A proline, flanked in sequence by a leucine and a tyrosine, marked a hydrophobic patch on a helix of the target, a GP-PDE domain-containing protein from a Nitrososphaerota archaeon. A 64-residue minibinder covered this patch and reached into the polar surface nearby.

Target sequence: MEIIKHRINCISDIDSKFGAEIDVRDSNGKIVLSHDYPDKNSETLSNFLEHFPKNRLLAINVKSCGIENDVNNIVKQTHNNYFLFDFSLPYLLKSINMQIPCALRLSEYEKEQLNGPKWVWVDSFHSIWYDDKYIELIKNNGYKTVLVSPELHKRNNELDYQKIESLINKKLVDAICTDVPDKWK

Starting binder: SREERYREYAREAKEIFREYARERGLSRDERRRNIYYYFRGMDKEQYYYAYGEDYDYDYYRYRR

In silico complex, binder last:
């Protein structure tokens, strides 16, 4: 199982022991890393990739729809263990058609499955709404699964963590995105 | 300009969604009820240009 550190938008935050989740946006004709609106100090995607380990999973959260092909053309030159995700449905469909590595997003609100993505990003805004049977079905359909650690949505109840831990112990989780990577080691 | 790019992206997104909705036989009510979730992940300005609405977009986009 891969552990993905949430919101790694600076070179200084890279930890080679873990994967990274980054947030990409367009800024002045460049692709930069920023969760919020970028500023003059925002890292460029190209510079970030020069320092990110090629053997670690990179989850690329697309904050500005329409840039997906530009992002992929940059990343594919140096990396091959990544996916783009969290864009709108129209740009997911476009990215699938362009054979860009993608994750399908599922949540309490978004249940539609689509052919083409290799990954499924299973978000949980309010609760651990999924069970073992649901995750098993996704894996049996050939997807790799990424779960979201409860603290990313400001939840800290032990039952949520225990439910995810049970899934990990059953080998049902390919990656987890988290603010507390040492917890999941 | 950034505004021109975002209007172009919004127009493209609307065209792609129209084709998707036609292929799946989505009713007008289904499209309207779920529009927010279909376009979640789009920049706030791109969302406005696509549908001309201000919704609690930041709440869902920035929860993580």
């Amino acid at each position: 199982m891969e552990i993905i550190k949430h919101r790694i938008n600076c070179i200084s935050d890279i930890d080679s022991k873990f994967g990274a989740e980054i947030d990409v946006r367009d800024s002045n004709g460049k692709i930069v890393l920023s969760h919020d609106y970028p500023d003059k100090n925002s890292e460029t995607l190209s510079n970030f990739l020069e320092h990110f380990p090629k053997n670690r999973l990179l989850a690329i959260n697309v904050k500005s729809c329409g840039i997906e092909n530009d992002v992929n053309n940059i990343v594919k030159q140096t990396h091959n263990n990544y996916f783009l995700f969290d864009f709108s449905l129209p740009y997911l469909l476009k990215s699938i058609n362009m054979q860009i590595p993608c994750a399908l997003r599922l949540s309490e609100y978004e249940k539609e499955q689509l052919n083409g993505p290799k990954w499924v990003w299973v978000d949980s805004f309010h609760s651990i709404w999924y069970d073992d049977k649901y995750i098993e079905l996704i894996k049996n359909n050939g997807y790799k699964t990424v779960l979201v650690s409860p603290e990313l949505h400001k939840r800290n109840n032990e039952l949520d963590y225990q439910k995810i831990e049970s899934l990990i112990n059953k080998k049902l989780v390919d990656a987890i995105c988290t603010d507390v990577p040492d917890k999941w080691k | 300009s950034r505004e021109e790019r975002y209007r172009e992206y919004a127009r493209e997104a609307k065209e792609i969604f129209r084709e998707y909705a036609r292929e799946r036989g989505l009713s007008r009510d289904e499209r309207r009820r779920n529009i927010y979730y279909y376009f979640r992940g789009m920049d706030k300005e791109q969302y406005y240009y696509a549908y001309g609405e201000d919704y609690d977009y930041d709440y869902y986009r920035y929860r993580r």

All structures and outcomes here were computed rather than measured, and real binding may differ.

The binder's first helix lay across that proline, Pro90, and its target neighbours Leu89, Tyr91, Leu93 and Lys94. Its second helix met the target's Leu89, Pro90 and Tyr109, and its C-terminal arginine reached the target's Asp86 and Asp123. Each mutant was made from the running best, initially the starting binder.

## Mutant 1: E12G and R63V

E12G with R63V was predicted to be highly detrimental to binding relative to the running best. The binder's Glu12, in the first helix, had formed a salt bridge with the target's Lys94, while Arg63 in its tail only grazed the target's Phe125 and His153. The mutant could not be placed reliably. Glycine removes the charge and tends to destabilize helices, a plausible cause, but the mutations were not tested separately.

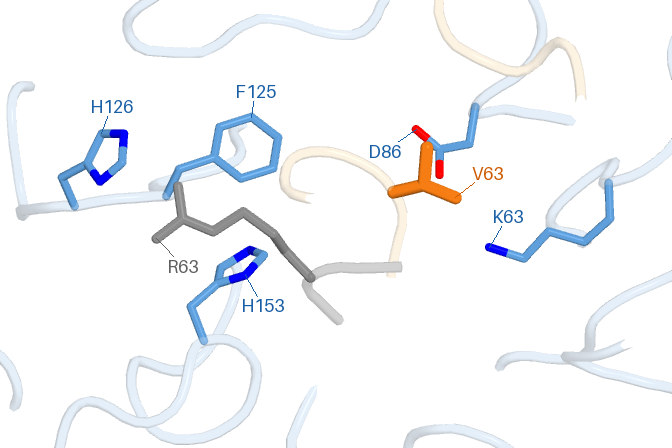
R63V, laid onto the earlier design's pose near target Lys63, Phe125 and His153, with the old side chain gray, the new one orange and target residues blue. The close-ups each come from a single predicted structure, whose polar contacts are dashed; only those that persist from model to model count as bonds in the text.

## Mutant 2: R40I and Y59L

In the R40I and Y59L mutant, the modelled interaction was weakened. The binder's loop residue Arg40 had lain against the target's Arg105, Glu110 and Phe125, pairing with Glu110 and hydrogen-bonding through its backbone to Arg105. Isoleucine kept only the packing on Arg105. Binder position 59 made no lasting contact in either form, so the loss of arginine's reach and charge seemed the likelier cause.

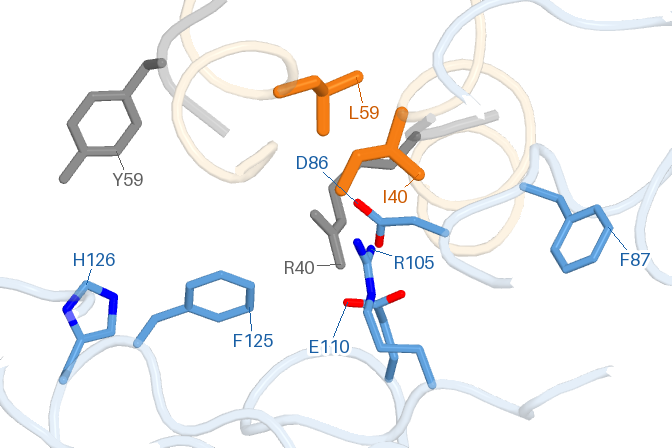
R40I and Y59L, with target Asp86, Arg105, Glu110 and Phe125.

## Mutant 3: A13V and E30Q

For the binder carrying A13V and E30Q, predicted association was strongly disfavored. Its Ala13, in the first helix, had nestled against the target's Pro90 and Tyr91, whereas its Glu30, in the second, had no steady partner. No dependable arrangement of the complex emerged. The branched valine may have been too bulky for this close approach, although E30Q could not be excluded.

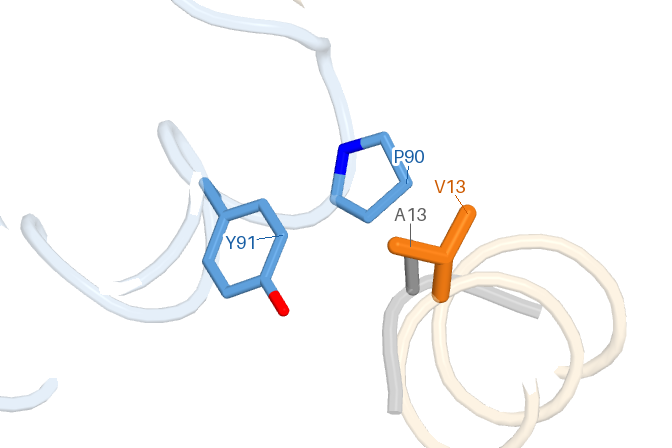
A13V beside target Pro90 and Tyr91.

## Mutant 4: Y9I and A10G

Introducing Y9I and A10G into the first helix greatly raised the predicted affinity. The binder's Tyr9 had rested on the target's Gly66. Isoleucine instead packed against the target's Cys65 and Tyr91, keeping the backbone hydrogen bond to Tyr91. That ring also gained contact with the binder's Glu12 and lost it with the binder's Ala13.

A compact hydrophobic side chain probably suited this spot better, though the binder's Gly10, without a contact of its own, may have helped the helix settle. Both mutations were carried forward.

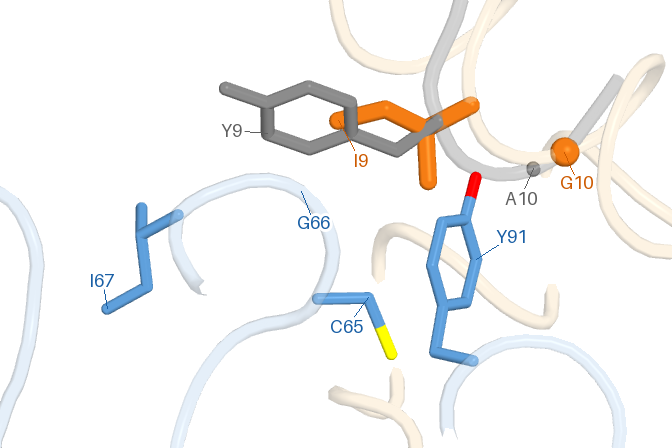
Y9I and A10G near target Cys65, Gly66 and Tyr91.

## Mutant 5: Y38M

For Y38M, binding was expected to fall. Tyr38, in the binder's second helix, had packed against the target's Leu89, and their backbones shared a hydrogen bond. Methionine gave up both for contact with the target's Pro90. The binder's Phe39 lost its own hold on that proline, and its Arg40 changed partners. The aromatic ring may have kept this stretch of backbone aligned with the target.

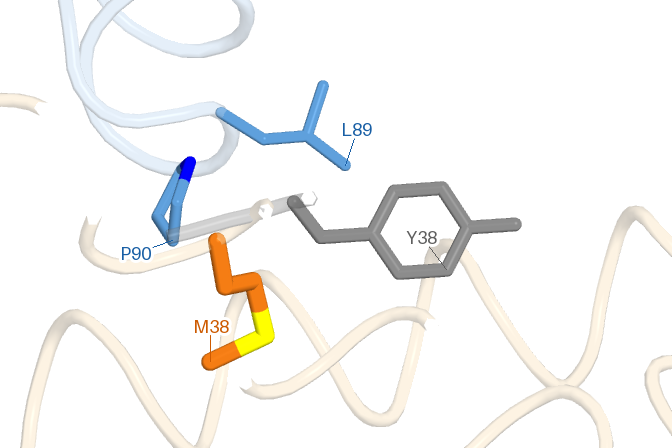
Y38M beside target Leu89 and Pro90.

## Mutant 6: I16Y and R64K

With I16Y and R64K, the modelled complex seemed far more loosely bound, and its geometry was uncertain. The binder's Ile16, in the first helix, had fitted among the target's Pro90, Leu93 and Lys94. Its Arg64 had formed salt bridges with the target's Asp86 and Asp123, packed against His6 and Trp121, and bonded through its backbone to Arg7 and His35. Tyrosine may have crowded the patch, and lysine keeps the charge without arginine's broad hydrogen-bonding group. Either could have been responsible.

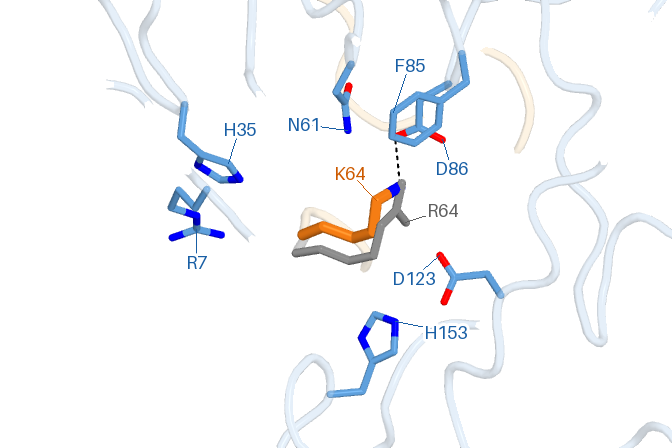
R64K among target Arg7, His35, Asp86 and Asp123.

## Mutant 7: I16K and R64E

I16K with R64E was computed to be very harmful to binding. The binder's Lys16 touched only Pro90 of the target's patch, and its Glu64 had no stable contact. The binder's Ala13 and Phe39 also came away from the proline. Placing a charge on a hydrophobic surface and offering an acid to a pocket containing aspartates were both plausible penalties, but their shares could not be separated.

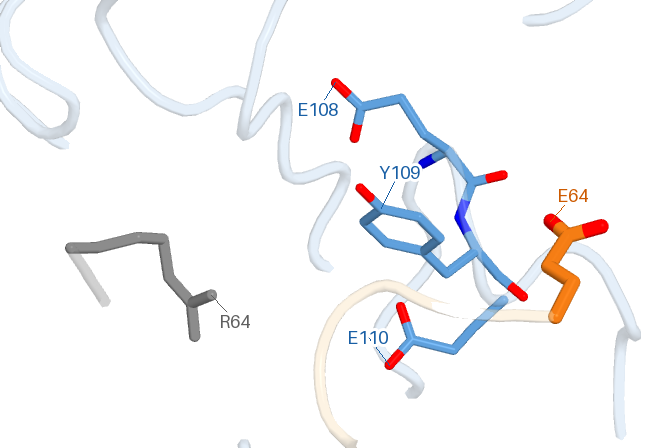
R64E, with the old binder laid onto the new pose, near target Glu108, Tyr109 and Glu110.

## Mutant 8: R31I

In the R31I mutant, the predicted interaction was preserved. Neither arginine nor isoleucine at this second-helix position engaged the target consistently, which probably explained why so large a chemical change mattered so little. The mutation was not kept.

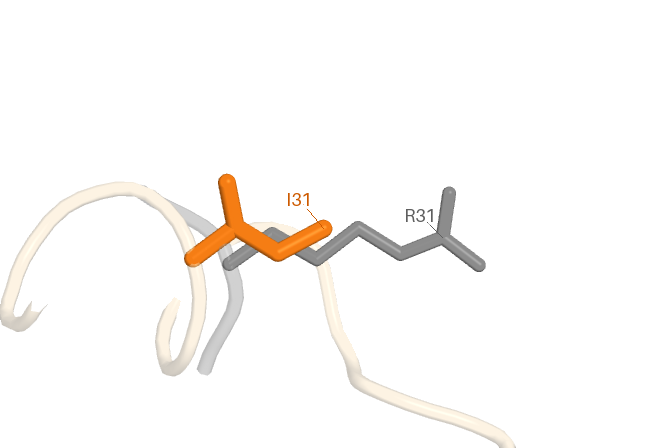
R31I, with no target residue close enough to draw.

## Mutant 9: Y38F and Q46I

For the binder carrying Y38F and Q46I, computed association was heavily disfavored relative to the running best. Phenylalanine kept the backbone bond and packing with the target's Leu89 and extended to Pro90 and Leu93. In the binder's third helix, Gln46 had hydrogen-bonded to the backbone of the target's Cys65, but isoleucine could only lean against that residue. The binder's Arg40 also lost its backbone bond to the target's Arg105, and the first helix lost some packing. The missing hydrogen bonds offered an explanation, without singling out either mutation.

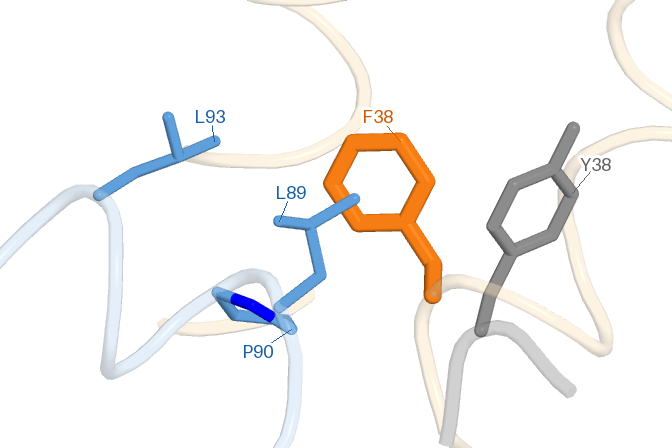
Y38F with target Leu89, Pro90 and Leu93.

## Mutant 10: K44P

Introducing K44P left the predicted affinity about the same. Neither residue held a contact with the target. Proline often disrupts helices, but it was probably tolerated here because it lay near the start of the binder's third helix, where a backbone NH is not needed for helical bonding. The running best was unchanged.

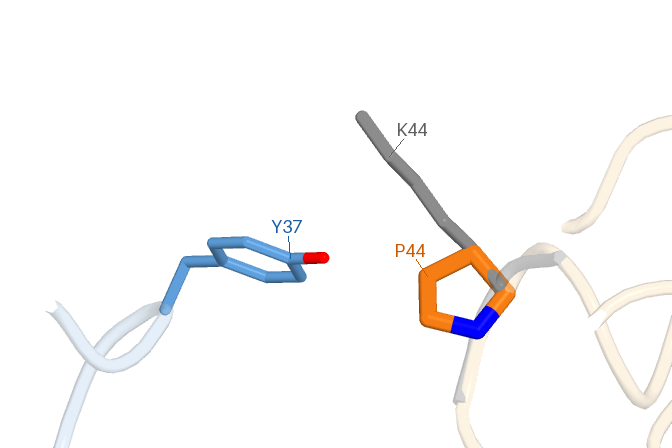
K44P, with the target's Tyr37.

## Mutant 11: I16T and Y20I

For I16T with Y20I, binding was expected to fall steeply. The binder's Ile16 and Tyr20, a turn apart on the first helix, had together covered the target's Leu89, Pro90, Leu93 and Lys94, with the tyrosine also hydrogen-bonding to the target's Glu112. The mutant had no trustworthy placement. Both replacements were smaller, threonine was more polar, and isoleucine lacked a hydroxyl, so the pair may have left the patch poorly covered.

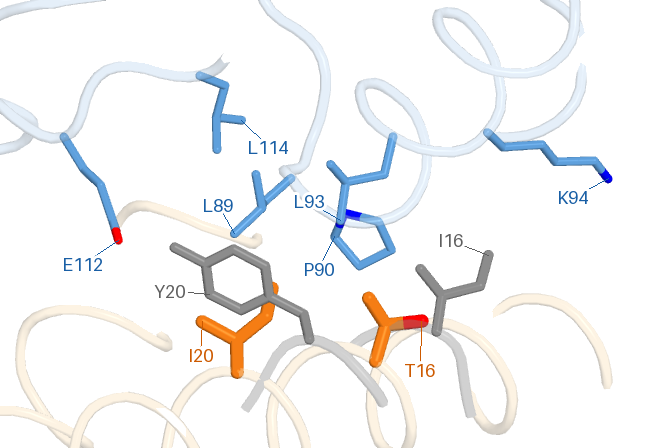
I16T and Y20I, with target Leu89, Pro90, Leu93, Lys94 and Glu112.

## Mutant 12: Y6M and G41A

With Y6M and G41A, the predicted complex seemed more loosely bound. The binder's Tyr6, in the first helix, had only brushed the target's Asp26, and methionine found no partner. The binder's loop residue Gly41 had lightly touched target loops around Lys63 and Asp86. Alanine pressed against the target's Phe87 and Ser88, while the binder's adjacent Arg40 lost its backbone bond to target Arg105 and its contact with Phe125. Even a methyl group may have displaced this loop, though Y6M could have contributed.

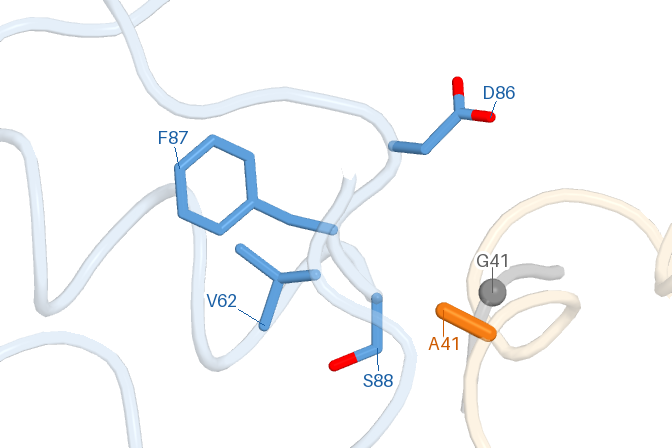
G41A near target Val62, Asp86, Phe87 and Ser88.

## Mutant 13: F17M

F17M was predicted to be neutral for binding. The binder's Phe17, in the first helix, had just skimmed the target's Pro90, whereas methionine settled against both Leu89 and Pro90. The closer packing brought no evident advantage, and the contacts did not show why. Phenylalanine was retained.

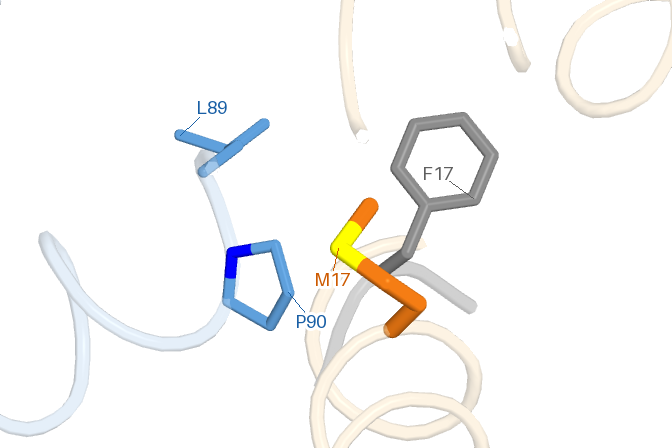
F17M beside target Leu89 and Pro90.

## Mutant 14: Y37W

In the Y37W mutant, the modelled interaction was strengthened. The binder's Tyr37, in the second helix, had contacted only the target's Tyr109, but tryptophan spanned Tyr109, Glu110 and Phe125. The binder's Arg40 exchanged its salt bridge to target Glu110 for one to Asp86 and stopped packing against Arg105, while the binder's Phe17 reached the target's Leu89. The larger indole ring probably covered this partly aromatic surface more fully. This mutant became the running best.

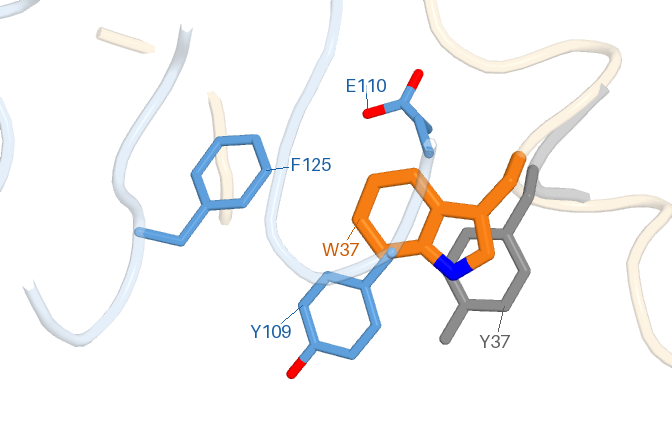
Y37W with target Tyr109, Glu110 and Phe125.

## Mutant 15: F17L and Y62W

For the binder carrying F17L and Y62W, predicted association was disfavored. At binder position 17, contact moved from the target's Leu89 to Pro90. In the binder's tail, Tyr62 had lain on the target's Tyr109 and Phe125, but tryptophan shifted to Phe125 and His126, and the binder's Trp37 lost touch with Phe125. The tryptophans may have competed for the same surface, although the effect of F17L was not isolated.

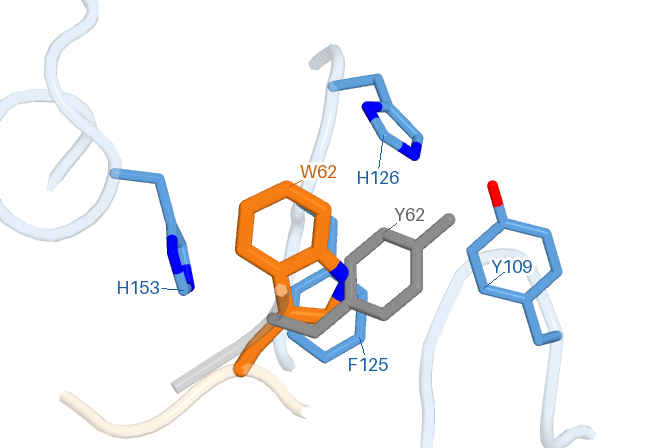
Y62W near target Tyr109, Phe125 and His126.

## Mutant 16: Y6N

Introducing Y6N kept the computed affinity roughly level. In the running best, the binder's Tyr6 hydrogen-bonded to the target's Asp26, whereas the shorter asparagine made no persistent contact. Other bonds rearranged, with the binder's Arg5 gaining one to the backbone of target Gly66 and its Ile9 losing one to target Tyr91. The tyrosine's bond appeared dispensable or compensated, and the mutation was not adopted.

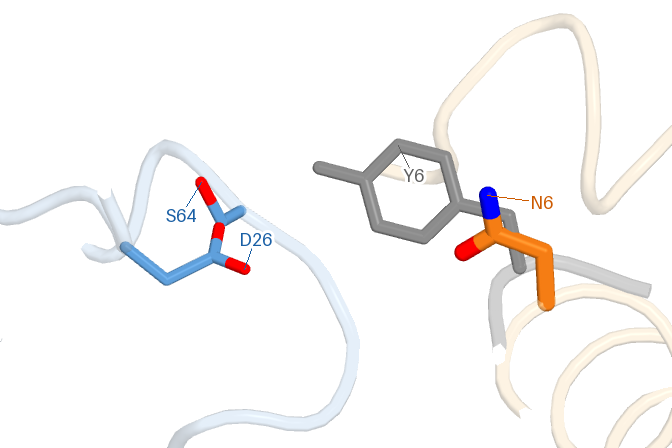
Y6N near target Asp26 and Ser64.

## Mutant 17: R5N

For R5N, binding was expected to hold. Arg5, early in the binder's first helix, had formed a salt bridge with the target's Asp26, and asparagine put nothing in its place. Ion pairs exposed to water often contribute little, which may have applied here. The running best kept its arginine.

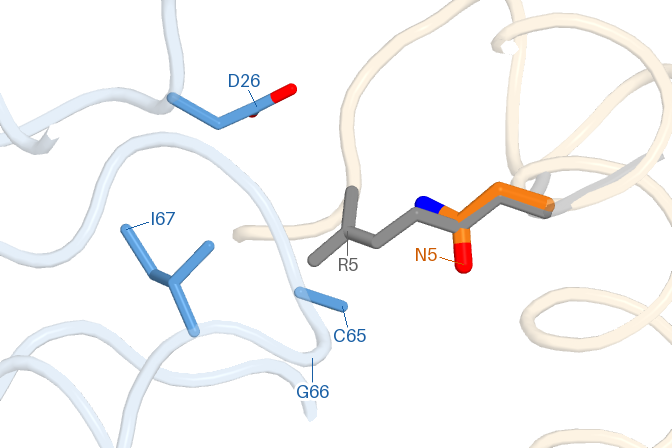
R5N near target Asp26, Cys65 and Gly66.

## Mutant 18: Q46L

With Q46L, the modelled complex seemed less tightly bound. Leucine still touched the target's Cys65 but could not reproduce glutamine's hydrogen bond to its backbone. The binder's Tyr6, Ile9 and Glu12 also lost contacts, although its Arg40 gained some. Isoleucine had removed the same bond in mutant 9, and this single mutation supported the inference that the position needed a polar group as well as bulk.

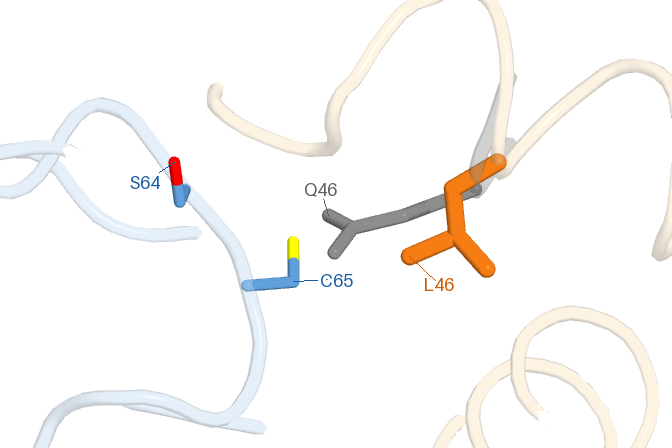
Q46L beside target Ser64 and Cys65.

## What the predictions favored

The best design overall carried Y9I, A10G and Y37W. It was predicted to bind far better than the starting binder, with a confidently modelled interface.

Final binder: SREERYREIGREAKEIFREYARERGLSRDERRRNIYWYFRGMDKEQYYYAYGEDYDYDYYRYRR

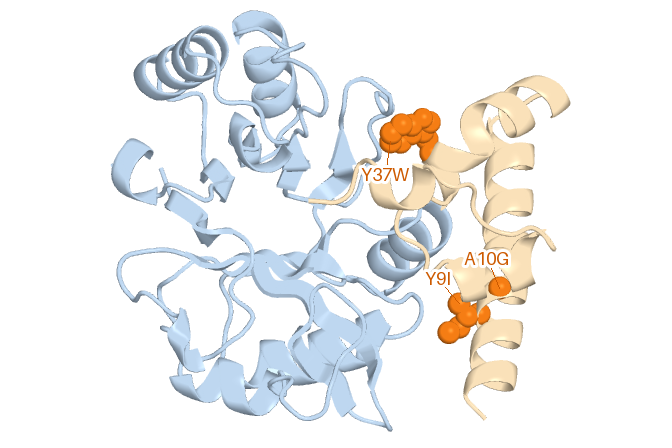
The final complex, with the target pale blue, the binder pale orange and the side chains that differ from the start as orange spheres.

The predictions favored a closely fitted, largely hydrophobic helix face over the target's Leu89 to Lys94. On the binder this meant isoleucine at 9 (tested only with glycine at 10), a small residue at 13, isoleucine at 16 and tyrosine at 20, with Glu12 paired to the target's lysine. The clearest evidence, from single mutations, favored a broad ring at binder position 37 against the target's Tyr109 and Phe125, tyrosine over methionine at 38 beside the target's Leu89, and a hydrogen-bonding glutamine at 46 facing the target's Cys65.

Paired mutations suggested, less certainly, keeping binder arginines at 40 and 64 for the target's acidic groups, and glycine at 41. They also argued against glycine at 12, extra bulk at 13 or 62, and polar or oversized residues at 16. Binder positions 5, 6, 17, 31 and 44 each accepted a substitution with little predicted change, so they appeared to offer the most freedom.